# Designing an antibody Fv against an excisionase-family DNA binding domain

The target is a bacterial DNA binding domain of the excisionase family: MDKEYQREDEIMTISEVAKYLKISEVTTYKFVQEGKIQGFKVGRHWRVKRSDLVEFIEKQRRVEPT

The starting heavy (HC) and light (LC) chains, each numbered sequentially, are: VH: EVQLQQSGAELVRPGALVKLSCKASGFSITDYSMHWVKQRPEQGLEWIGRIFAEDNSLIYDPKFQGKASITADTSSNTAYLQLSSLTSEDTAVYYCARLYSPGDEYKFDYWGQGTSVTVSS VL: DIQMTQSPASLSVSVGETVTITCRASENIDNELAWYQQKQGKSPQLLVYAASNLADGVPSRFSGSGSGTQYSLKINSLQSEDFGNYYCQHVSLFEPLTFGGGTKLEIK

Modelled complex:
């Protein structure tokens, strides 16, 4: 029986999301600000939960043929 | 190598219009916001505004709304600042700069050399 | 708009002295602050970003500190090449940006 690996839902910065998606930080920020990638603020700084980033990726996959 | 090359000095009359350019090399202006800064003789720096060239979204300092118009041409990798209804108050050096923001660490890491605009009365 | 109040406006000091320039924001800016040096006739050059991070190639005698609404640039053991103008800046991606009024650092 495999142990369920409980990974804490990683909190990512705009820079980390941009690196992950291989796009610019400006584009990433715009996606987050527009709600295309769900994010939240801590003070003045945007943060993104990894699970919400995965959700964005899944939305993009639905638009492309497999 | 990153460079911002600005257009040459301008000597213009009051009421005229001038369009300044800032050509980027070593990066695409669609990946950064491009900013304009004014500096009057012997004075401090004043932020004018910025453009995201990808979608042409703009922010201006309220002081420059109606005075300044910022545009970009992604095919030439060039940002522009247009100044209208020129007065002696517009005599200044104008800089372009790019904003680099690794995470929440925002900075103007590269600046153009500046363009001198002189409005003769 | 966020206002940046920079002081002093000018400072006359000798080589080897330590100086502190301050910048106060009208509201909390969460370290969204940069410092620039400008030599006469030249473009501004980045010294510090995110309140305390030294830009590449900046001598370690420069340091930035502060949080919230209060920020400082410190220059230890001032060198002859450090004279010029210094500006703080509130810097963010998505709101109007503002510079402090500047500090002219002169040789005594």
């Amino acid at each position: 029986m495999d142990k369920e690996y409980q990974r804490e839902d990683e909190i990512m910065t705009i820079s980390e999301v941009a690196k992950y998606l291989k796009i610019s930080e400006v584009t990433t920020y715009k996606f987050v600000q527009e709600g295309k990638i769900q994010g939240f603020k801590v003070g003045r700084h945007w943060r993104v939960k990894r699970s919400d980033l995965v959700e964005f990726i899944e939305k993009q996959r639905r638009v492309e043929p497999t | 190598e990153v460079q911002l090359q600005q257009s040459g000095a301008e000597l213009v009359r009051p009421g005229a219009l001038v369009k300044l350019s800032c050509k980027a090399s070593g990066f695409s202006i669609t990946d950064y916001s491009m900013h304009w800064v004014k500096q009057r003789p012997e004075q401090g720096l004043e932020w004018i505004g910025r453009i995201f060239a990808e979608d042409n979204s703009l922010i201006y300092d309220p002081k420059f709304q109606g005075k300044a118009s910022i545009t970009a041409d992604t095919s030439s990798n060039t940002a522009y600042l247009q100044l209208s209804s020129l007065t002696s108050e517009d005599t200044a050096v104008y800089y372009c700069a790019r904003l680099y923001s690794p995470g929440d660490e925002y900075k103007f890491d590269y600046w153009g050399q500046g363009t001198s605009v002189t409005v003769s009365s | 708009d966020i206002q940046m109040t920079q002081s002093p406006a000018s400072l006359s000091v000798s080589v080897g002295e330590t100086v502190t320039i301050t910048c106060r924001a009208s509201e909390n800016i969460d370290n969204e602050l940069a410092w620039y040096q400008q030599k006469q006739g030249k473009s501004p050059q980045l010294l510090v970003y995110a309140a305390s991070n030294l830009a590449d190639g900046v001598p370690s005698r420069f340091s930035g500190s502060g949080s919230g609404t209060q920020y400082s640039l410190k220059i230890n053991s001032l060198q002859s090449e450090d004279f010029g103008n210094y500006y703080c800046q509130h810097v963010s991606l998505f709101e109007p940006l503002t510079f402090g009024g500047g500090t002219k650092l002169e040789i005594k």

All structures and binding changes here are computer predictions, not measurements.

## 1. What happens with HC Phe52 to Leu, Glu54 to Gln and Gly103 to Ala?

The predicted effect is negative. Neither this mutant nor its parent, the starting design, settles into a reliable position on the target, so contacts cannot explain the difference.

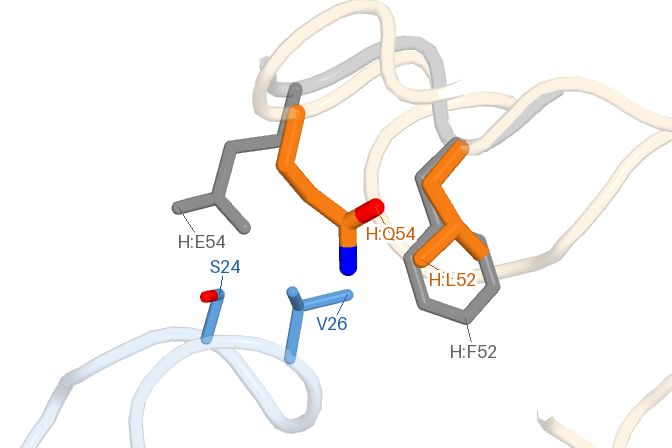
HC Phe52 to Leu and Glu54 to Gln are overlaid near target Ser24 and Val26, with old side chains gray, new ones orange and target residues blue. The close-ups each come from a single predicted structure, whose polar contacts are dashed; some don't hold up in repeat predictions, and the text doesn't count them.

## 2. What about LC Asn28 to Asp, Leu93 to Asp and Phe94 to Ile?

This mutant is inferior by the score. Its placement is also uncertain, leaving no trustworthy contacts to interpret.

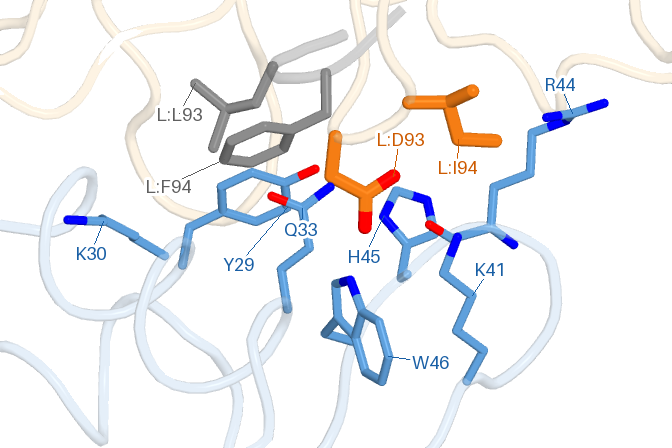
LC Leu93 to Asp and Phe94 to Ile appear with target Tyr29, Lys41 and Trp46.

## 3. How does HC Ser101 to Tyr fare with LC Glu32 to Thr and Leu93 to Ile?

The combination underperforms in silico. With the binding mode still unresolved, the cause is unknown.

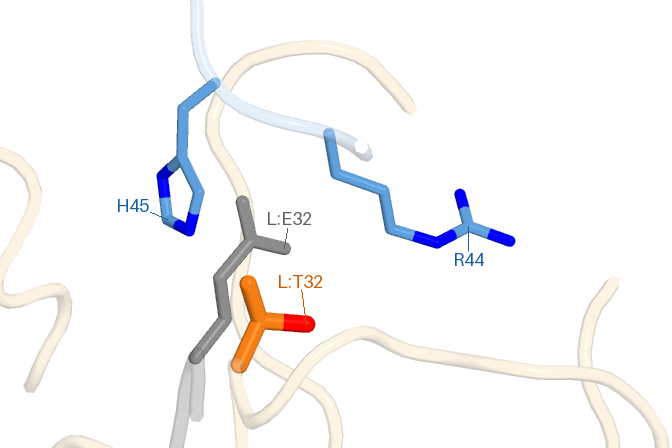
LC Glu32 to Thr is shown beside target Arg44 and His45.

## 4. What follows from HC Ser33 to Ala and Gly103 to Thr, plus LC Glu95 to Gly?

These mutations are predicted to be harmful. Again no dependable complex emerges to explain why, and the starting design remains the parent.

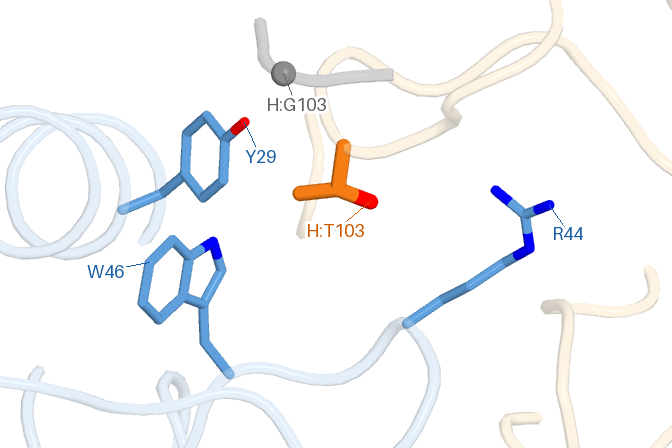
HC Gly103 to Thr is overlaid near target Tyr29, Arg44 and Trp46.

## 5. What do HC Ser33 to Phe, LC Leu93 to Phe and LC Phe94 to Glu do?

They are predicted to strengthen binding greatly, and the mutant becomes the parent. A well-defined complex now appears. HC Phe33, in CDR-H1, and LC Phe93, in CDR-L3, both rest against the target's helical Val26 and Tyr29, with LC Phe93 also reaching target Ile14. LC Glu94 lies against target Tyr29, forms a salt bridge with Lys41 and hydrogen-bonds to Trp46.

Rings covering a hydrophobic patch, with a charge pair alongside, plausibly fix the orientation, though the credit cannot be divided among them.

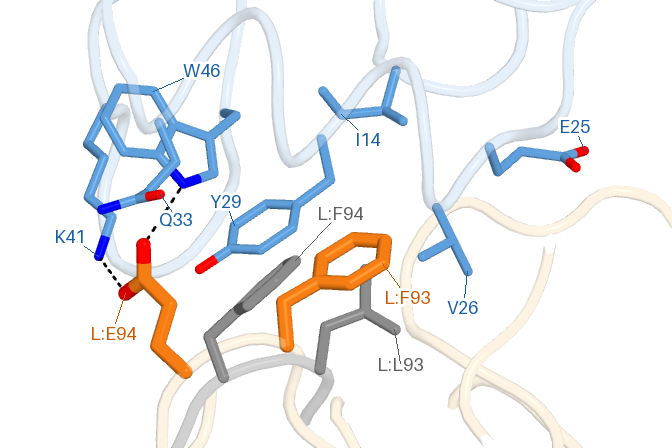
LC Phe94 to Glu and Leu93 to Phe are drawn with target Val26, Tyr29, Lys41 and Trp46.

## 6. What comes of HC Ser57 to Glu and Pro102 to Ser, with LC Glu95 to Asp?

The predicted effect is positive, and all three are carried forward. In CDR-H2, HC Glu57 replaces serine's hydrogen bond to target Lys30 with a salt bridge, a natural match for a positive side chain. HC Ser102 only grazes the target, but neighboring HC Ser101 gains a hydrogen bond to target Glu25. These gains may outweigh the salt bridge to target Arg44 lost with the shorter LC Asp95.

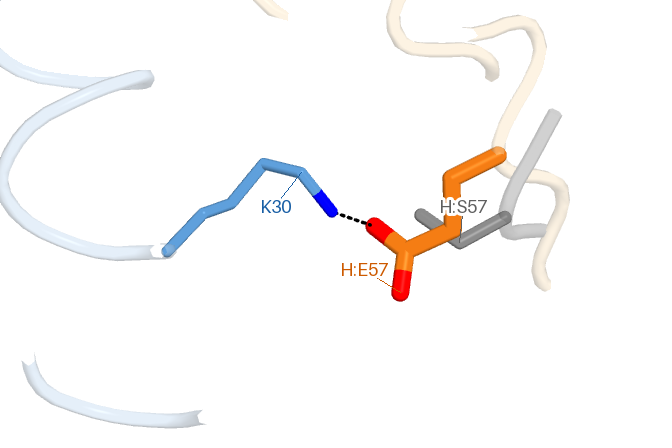
HC Ser57 to Glu is shown with target Lys30.

## 7. How do HC Asp55 to Ser and Ser102 to Asp play out with LC Glu94 to Met?

The mutant is far inferior by the score. LC Met94 still lies against target Tyr29 but loses glutamate's salt bridge to Lys41 and hydrogen bonds to Tyr29 and Trp46. HC Ser55 gives up a salt bridge to target Lys30, while HC Asp102 adds little contact. Losing these polar links probably matters, even though LC Asp95 now pairs with target Arg44.

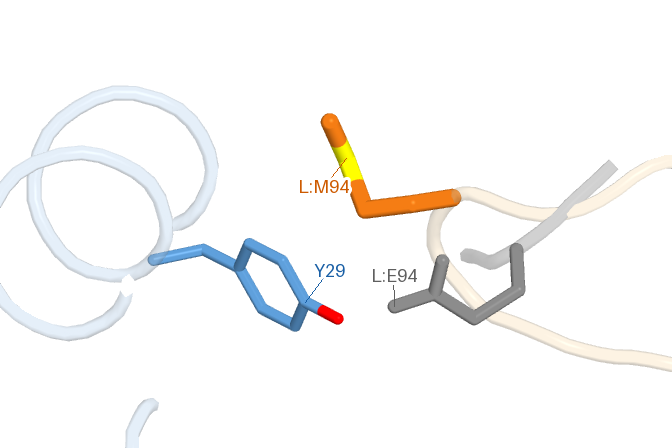
LC Glu94 to Met is overlaid beside target Tyr29.

## 8. What results from HC Phe33 to Leu and Asp104 to Glu, plus LC Asp30 to Asn?

Binding is predicted to weaken sharply. HC Leu33 keeps target Val26 but no longer reaches Tyr29. LC Asn30, in CDR-L1, loses its backbone-involving hydrogen bonds to target Arg44 and His45. HC Glu104 retains aspartate's contacts with target His45 and Arg47, so the visible damage lies mainly elsewhere: similar side chains need not preserve a fit.

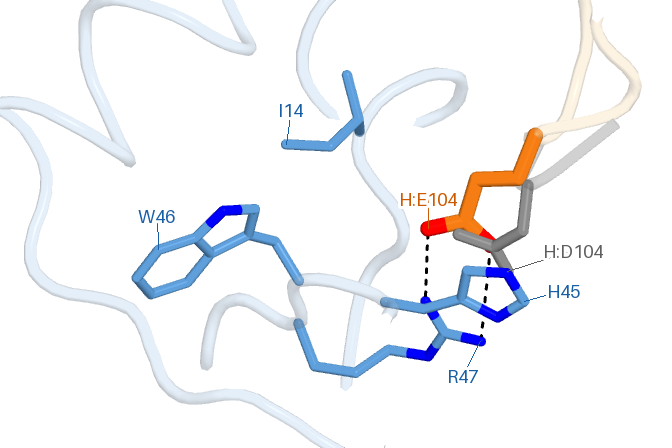
HC Asp104 to Glu appears with target His45, Trp46 and Arg47.

## 9. What is the effect of HC Phe52 to Thr, Ser102 to Gly and Gly103 to Gln?

This mutant underperforms badly in silico. The small HC Thr52 still meets target Lys30 but loses Val26, and LC Phe93 also slips off target Glu25 and Val26. New hydrogen bonds, from the HC Gly102 backbone to target Glu25 and from HC Gln103 to target Thr13, apparently cannot offset the lost packing.

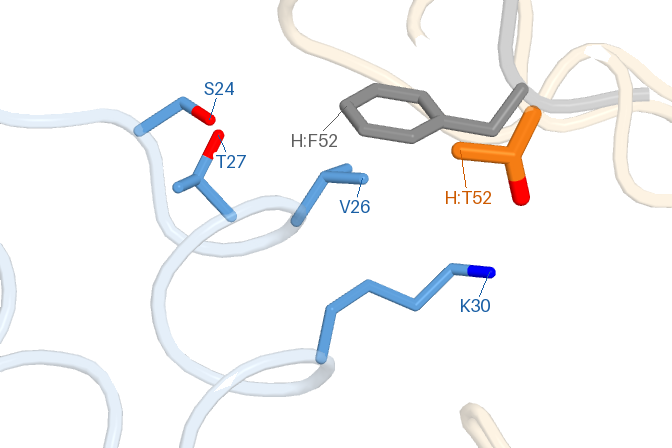
HC Phe52 to Thr is drawn with target Val26, Thr27 and Lys30.

## 10. What about HC Phe52 to His and Ser102 to Tyr, with LC Asp30 to Gln?

The set is predicted to be harmless but no real improvement, so the parent stays. HC His52 keeps a ring against target Val26 and Lys30 and adds a hydrogen bond to Lys30. HC Tyr102 leans on target Ser15, and LC Gln30 preserves the hydrogen bond to the target's Arg44 backbone. Gains and losses seem to cancel, as HC Ser101 releases target Glu25 and LC Glu32 packs less against target His45.

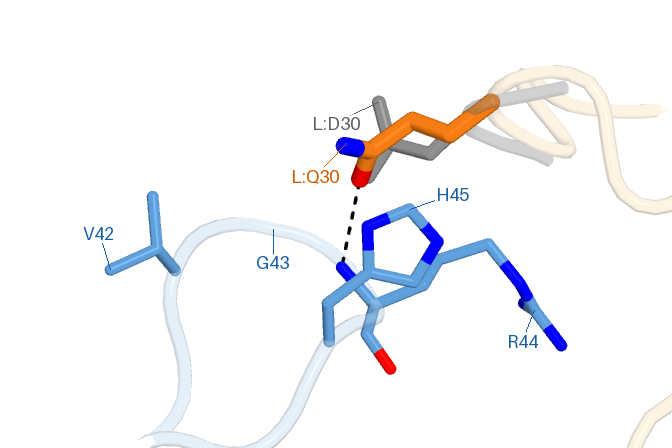
LC Asp30 to Gln is shown along target Gly43, Arg44 and His45.

## 11. What happens with HC Glu57 to Phe, Gly103 to Ser and Asp104 to Glu?

The predicted effect is strongly negative, and the complex can no longer be modelled with confidence. Phenylalanine cannot replace the salt bridge from HC Glu57 to target Lys30, which may contribute. HC Glu104 also features in a second poor mutant, although it is never tested alone.

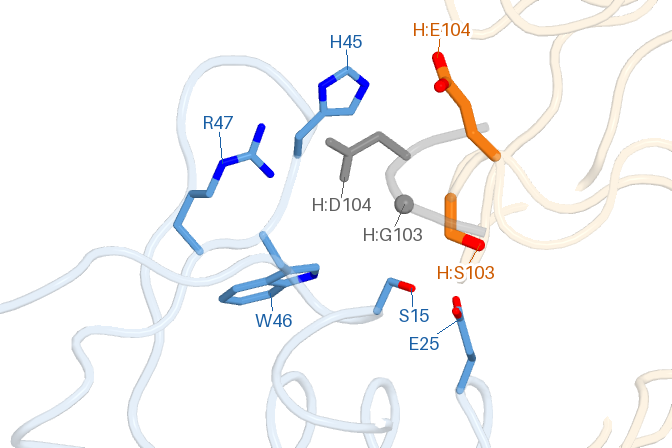
HC Gly103 to Ser and Asp104 to Glu are overlaid near target Ser15, Glu25, His45 and Arg47.

## 12. How does HC Ser101 to Ala fare with LC Ile29 to Lys and Phe93 to Ile?

Together they are predicted to be very harmful. LC Ile93 holds only target Tyr29, whereas phenylalanine also covers Glu25 and Val26. LC Lys29 brings a positive charge close to target Arg44, and repulsion may explain why LC Glu27, Asp30 and Glu32 lose polar links to Arg44 and His45. HC Ala101 loses its hydrogen bond to target Glu25, though the adjacent backbone takes over.

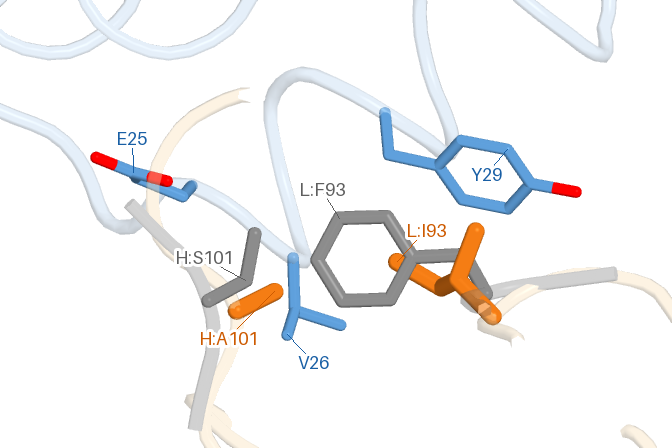
LC Phe93 to Ile and HC Ser101 to Ala appear with target Glu25, Val26 and Tyr29.

## 13. What do HC Asp31 to Ser, Glu54 to Tyr and Asp104 to Gln do?

They are predicted to weaken binding substantially. Neutral HC Gln104, in CDR-H3, leaves target His45 and the Arg47 salt bridge for hydrogen bonds around Ile14, Ser15 and Glu25. HC Ser31 loses packing on target Ser24, and HC Tyr54 loses a hydrogen bond to target Thr27. Removing three acids likely suits this lysine- and arginine-rich surface poorly.

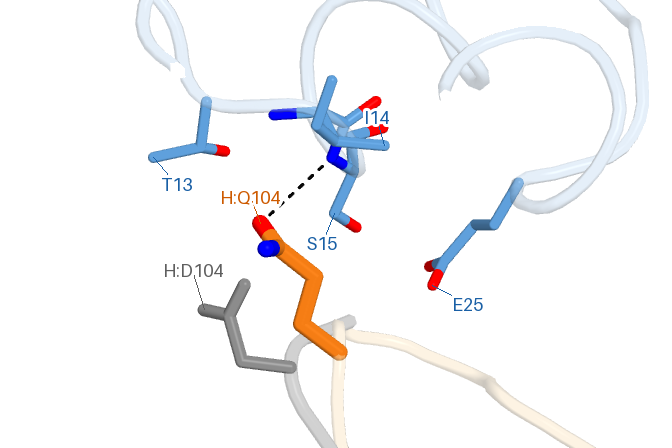
HC Asp104 to Gln is overlaid with target Thr13, Ile14, Ser15 and Glu25.

## 14. What comes of LC Asn28 to Arg, Ile29 to Thr and Glu32 to Leu?

This mutant is inferior by the score. LC Leu32 keeps the packing on target Arg44 and His45 but loses glutamate's salt bridge and hydrogen bond to them. LC Arg28 gains a backbone hydrogen bond to target Arg44, while LC Thr29, like isoleucine, only brushes it. Making CDR-L1 less negative beside an arginine is the probable cost.

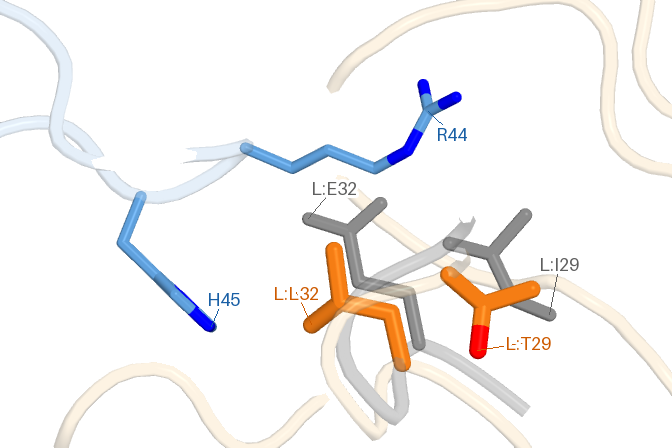
LC Glu32 to Leu and Ile29 to Thr are drawn beside target Arg44 and His45.

## 15. What follows from HC Phe52 to Tyr and Glu54 to Lys, plus LC Phe93 to Gly?

The mutant underperforms severely in silico and has no reliable placement. Glycine removes the LC Phe93 ring from target Glu25, Val26 and Tyr29, while HC Lys54 reverses the charge of a residue that hydrogen-bonds to target Thr27 in the parent. Either could be responsible, so HC Tyr52 cannot be judged separately.

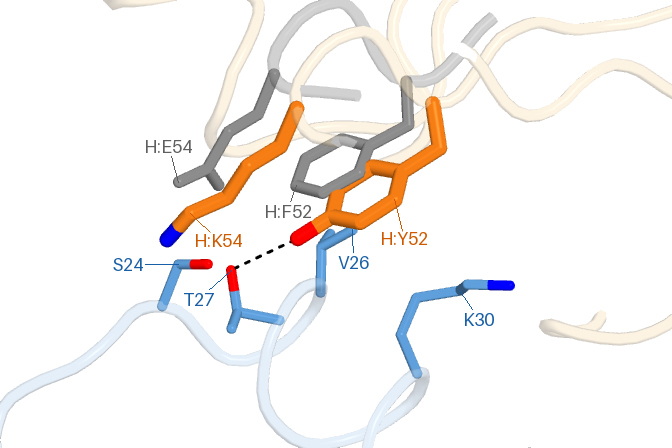
HC Phe52 to Tyr and Glu54 to Lys are shown with target Val26, Thr27 and Lys30.

## 16. How do HC Phe52 to Trp and Gly103 to Asn play out with LC Leu97 to Thr?

They are predicted to be helpful, and all three are kept. The larger HC Trp52 ring adds target Thr27 to its contacts with Val26 and Lys30. HC Asn103 hydrogen-bonds to target Thr13 and, through backbone, to Ser15, where glycine makes only glancing contact. LC Thr97, like leucine, has no lasting contact, but LC Asp95 gains a salt bridge to target Arg44.

These gains seem to outweigh losing the links from HC Asp55 to target Lys30 and from HC Ser101 to target Glu25.

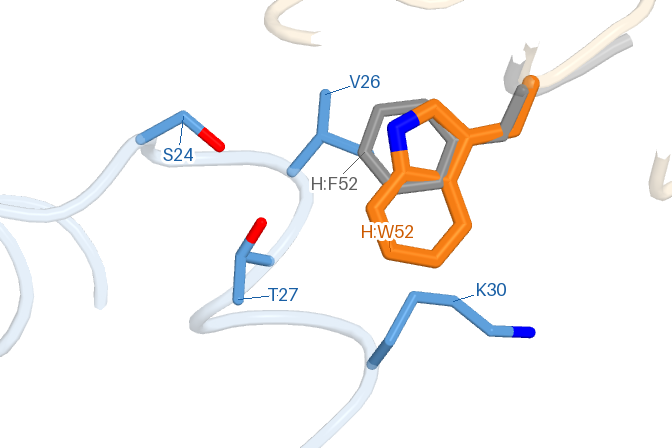
HC Phe52 to Trp appears with target Val26, Thr27 and Lys30.

## What does this target want from a binder?

Mutant 16 is the best overall, far superior to the start by the score, with a confidently predicted interface: VH: EVQLQQSGAELVRPGALVKLSCKASGFSITDYFMHWVKQRPEQGLEWIGRIWAEDNELIYDPKFQGKASITADTSSNTAYLQLSSLTSEDTAVYYCARLYSSNDEYKFDYWGQGTSVTVSS VL: DIQMTQSPASLSVSVGETVTITCRASENIDNELAWYQQKQGKSPQLLVYAASNLADGVPSRFSGSGSGTQYSLKINSLQSEDFGNYYCQHVSFEDPTTFGGGTKLEIK

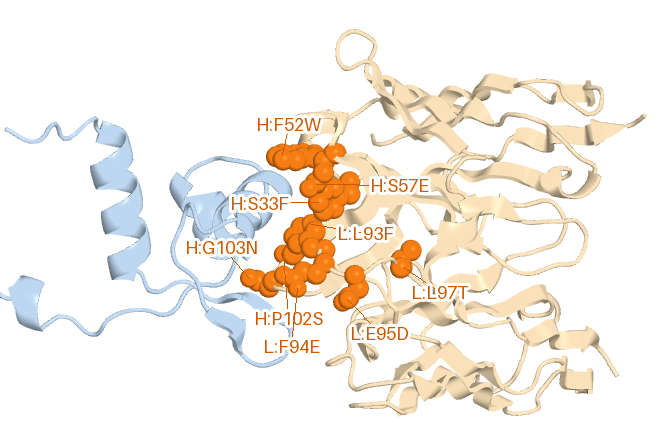
The final complex shows the target in pale blue, the binder in pale orange and side chains that differ from the start as orange spheres.

The predictions favor aromatic rings at HC 33, HC 52 and LC 93, covering the target's helical face at Val26, Thr27 and Tyr29. Around them they favor acids: HC Glu57 for target Lys30, LC Glu94 for Lys41, HC Asp104 for Arg47, and LC Glu27, Asp30, Glu32 and Asp95 around Arg44. Polar HC Asn103 suits target Thr13 and Ser15.

They disfavor trading those rings for smaller, nonaromatic side chains, removing salt-bridging acids, lengthening HC Asp104 and adding positive charge near target Arg44. Because every mutant combines several mutations, these preferences are inferences from recurring patterns.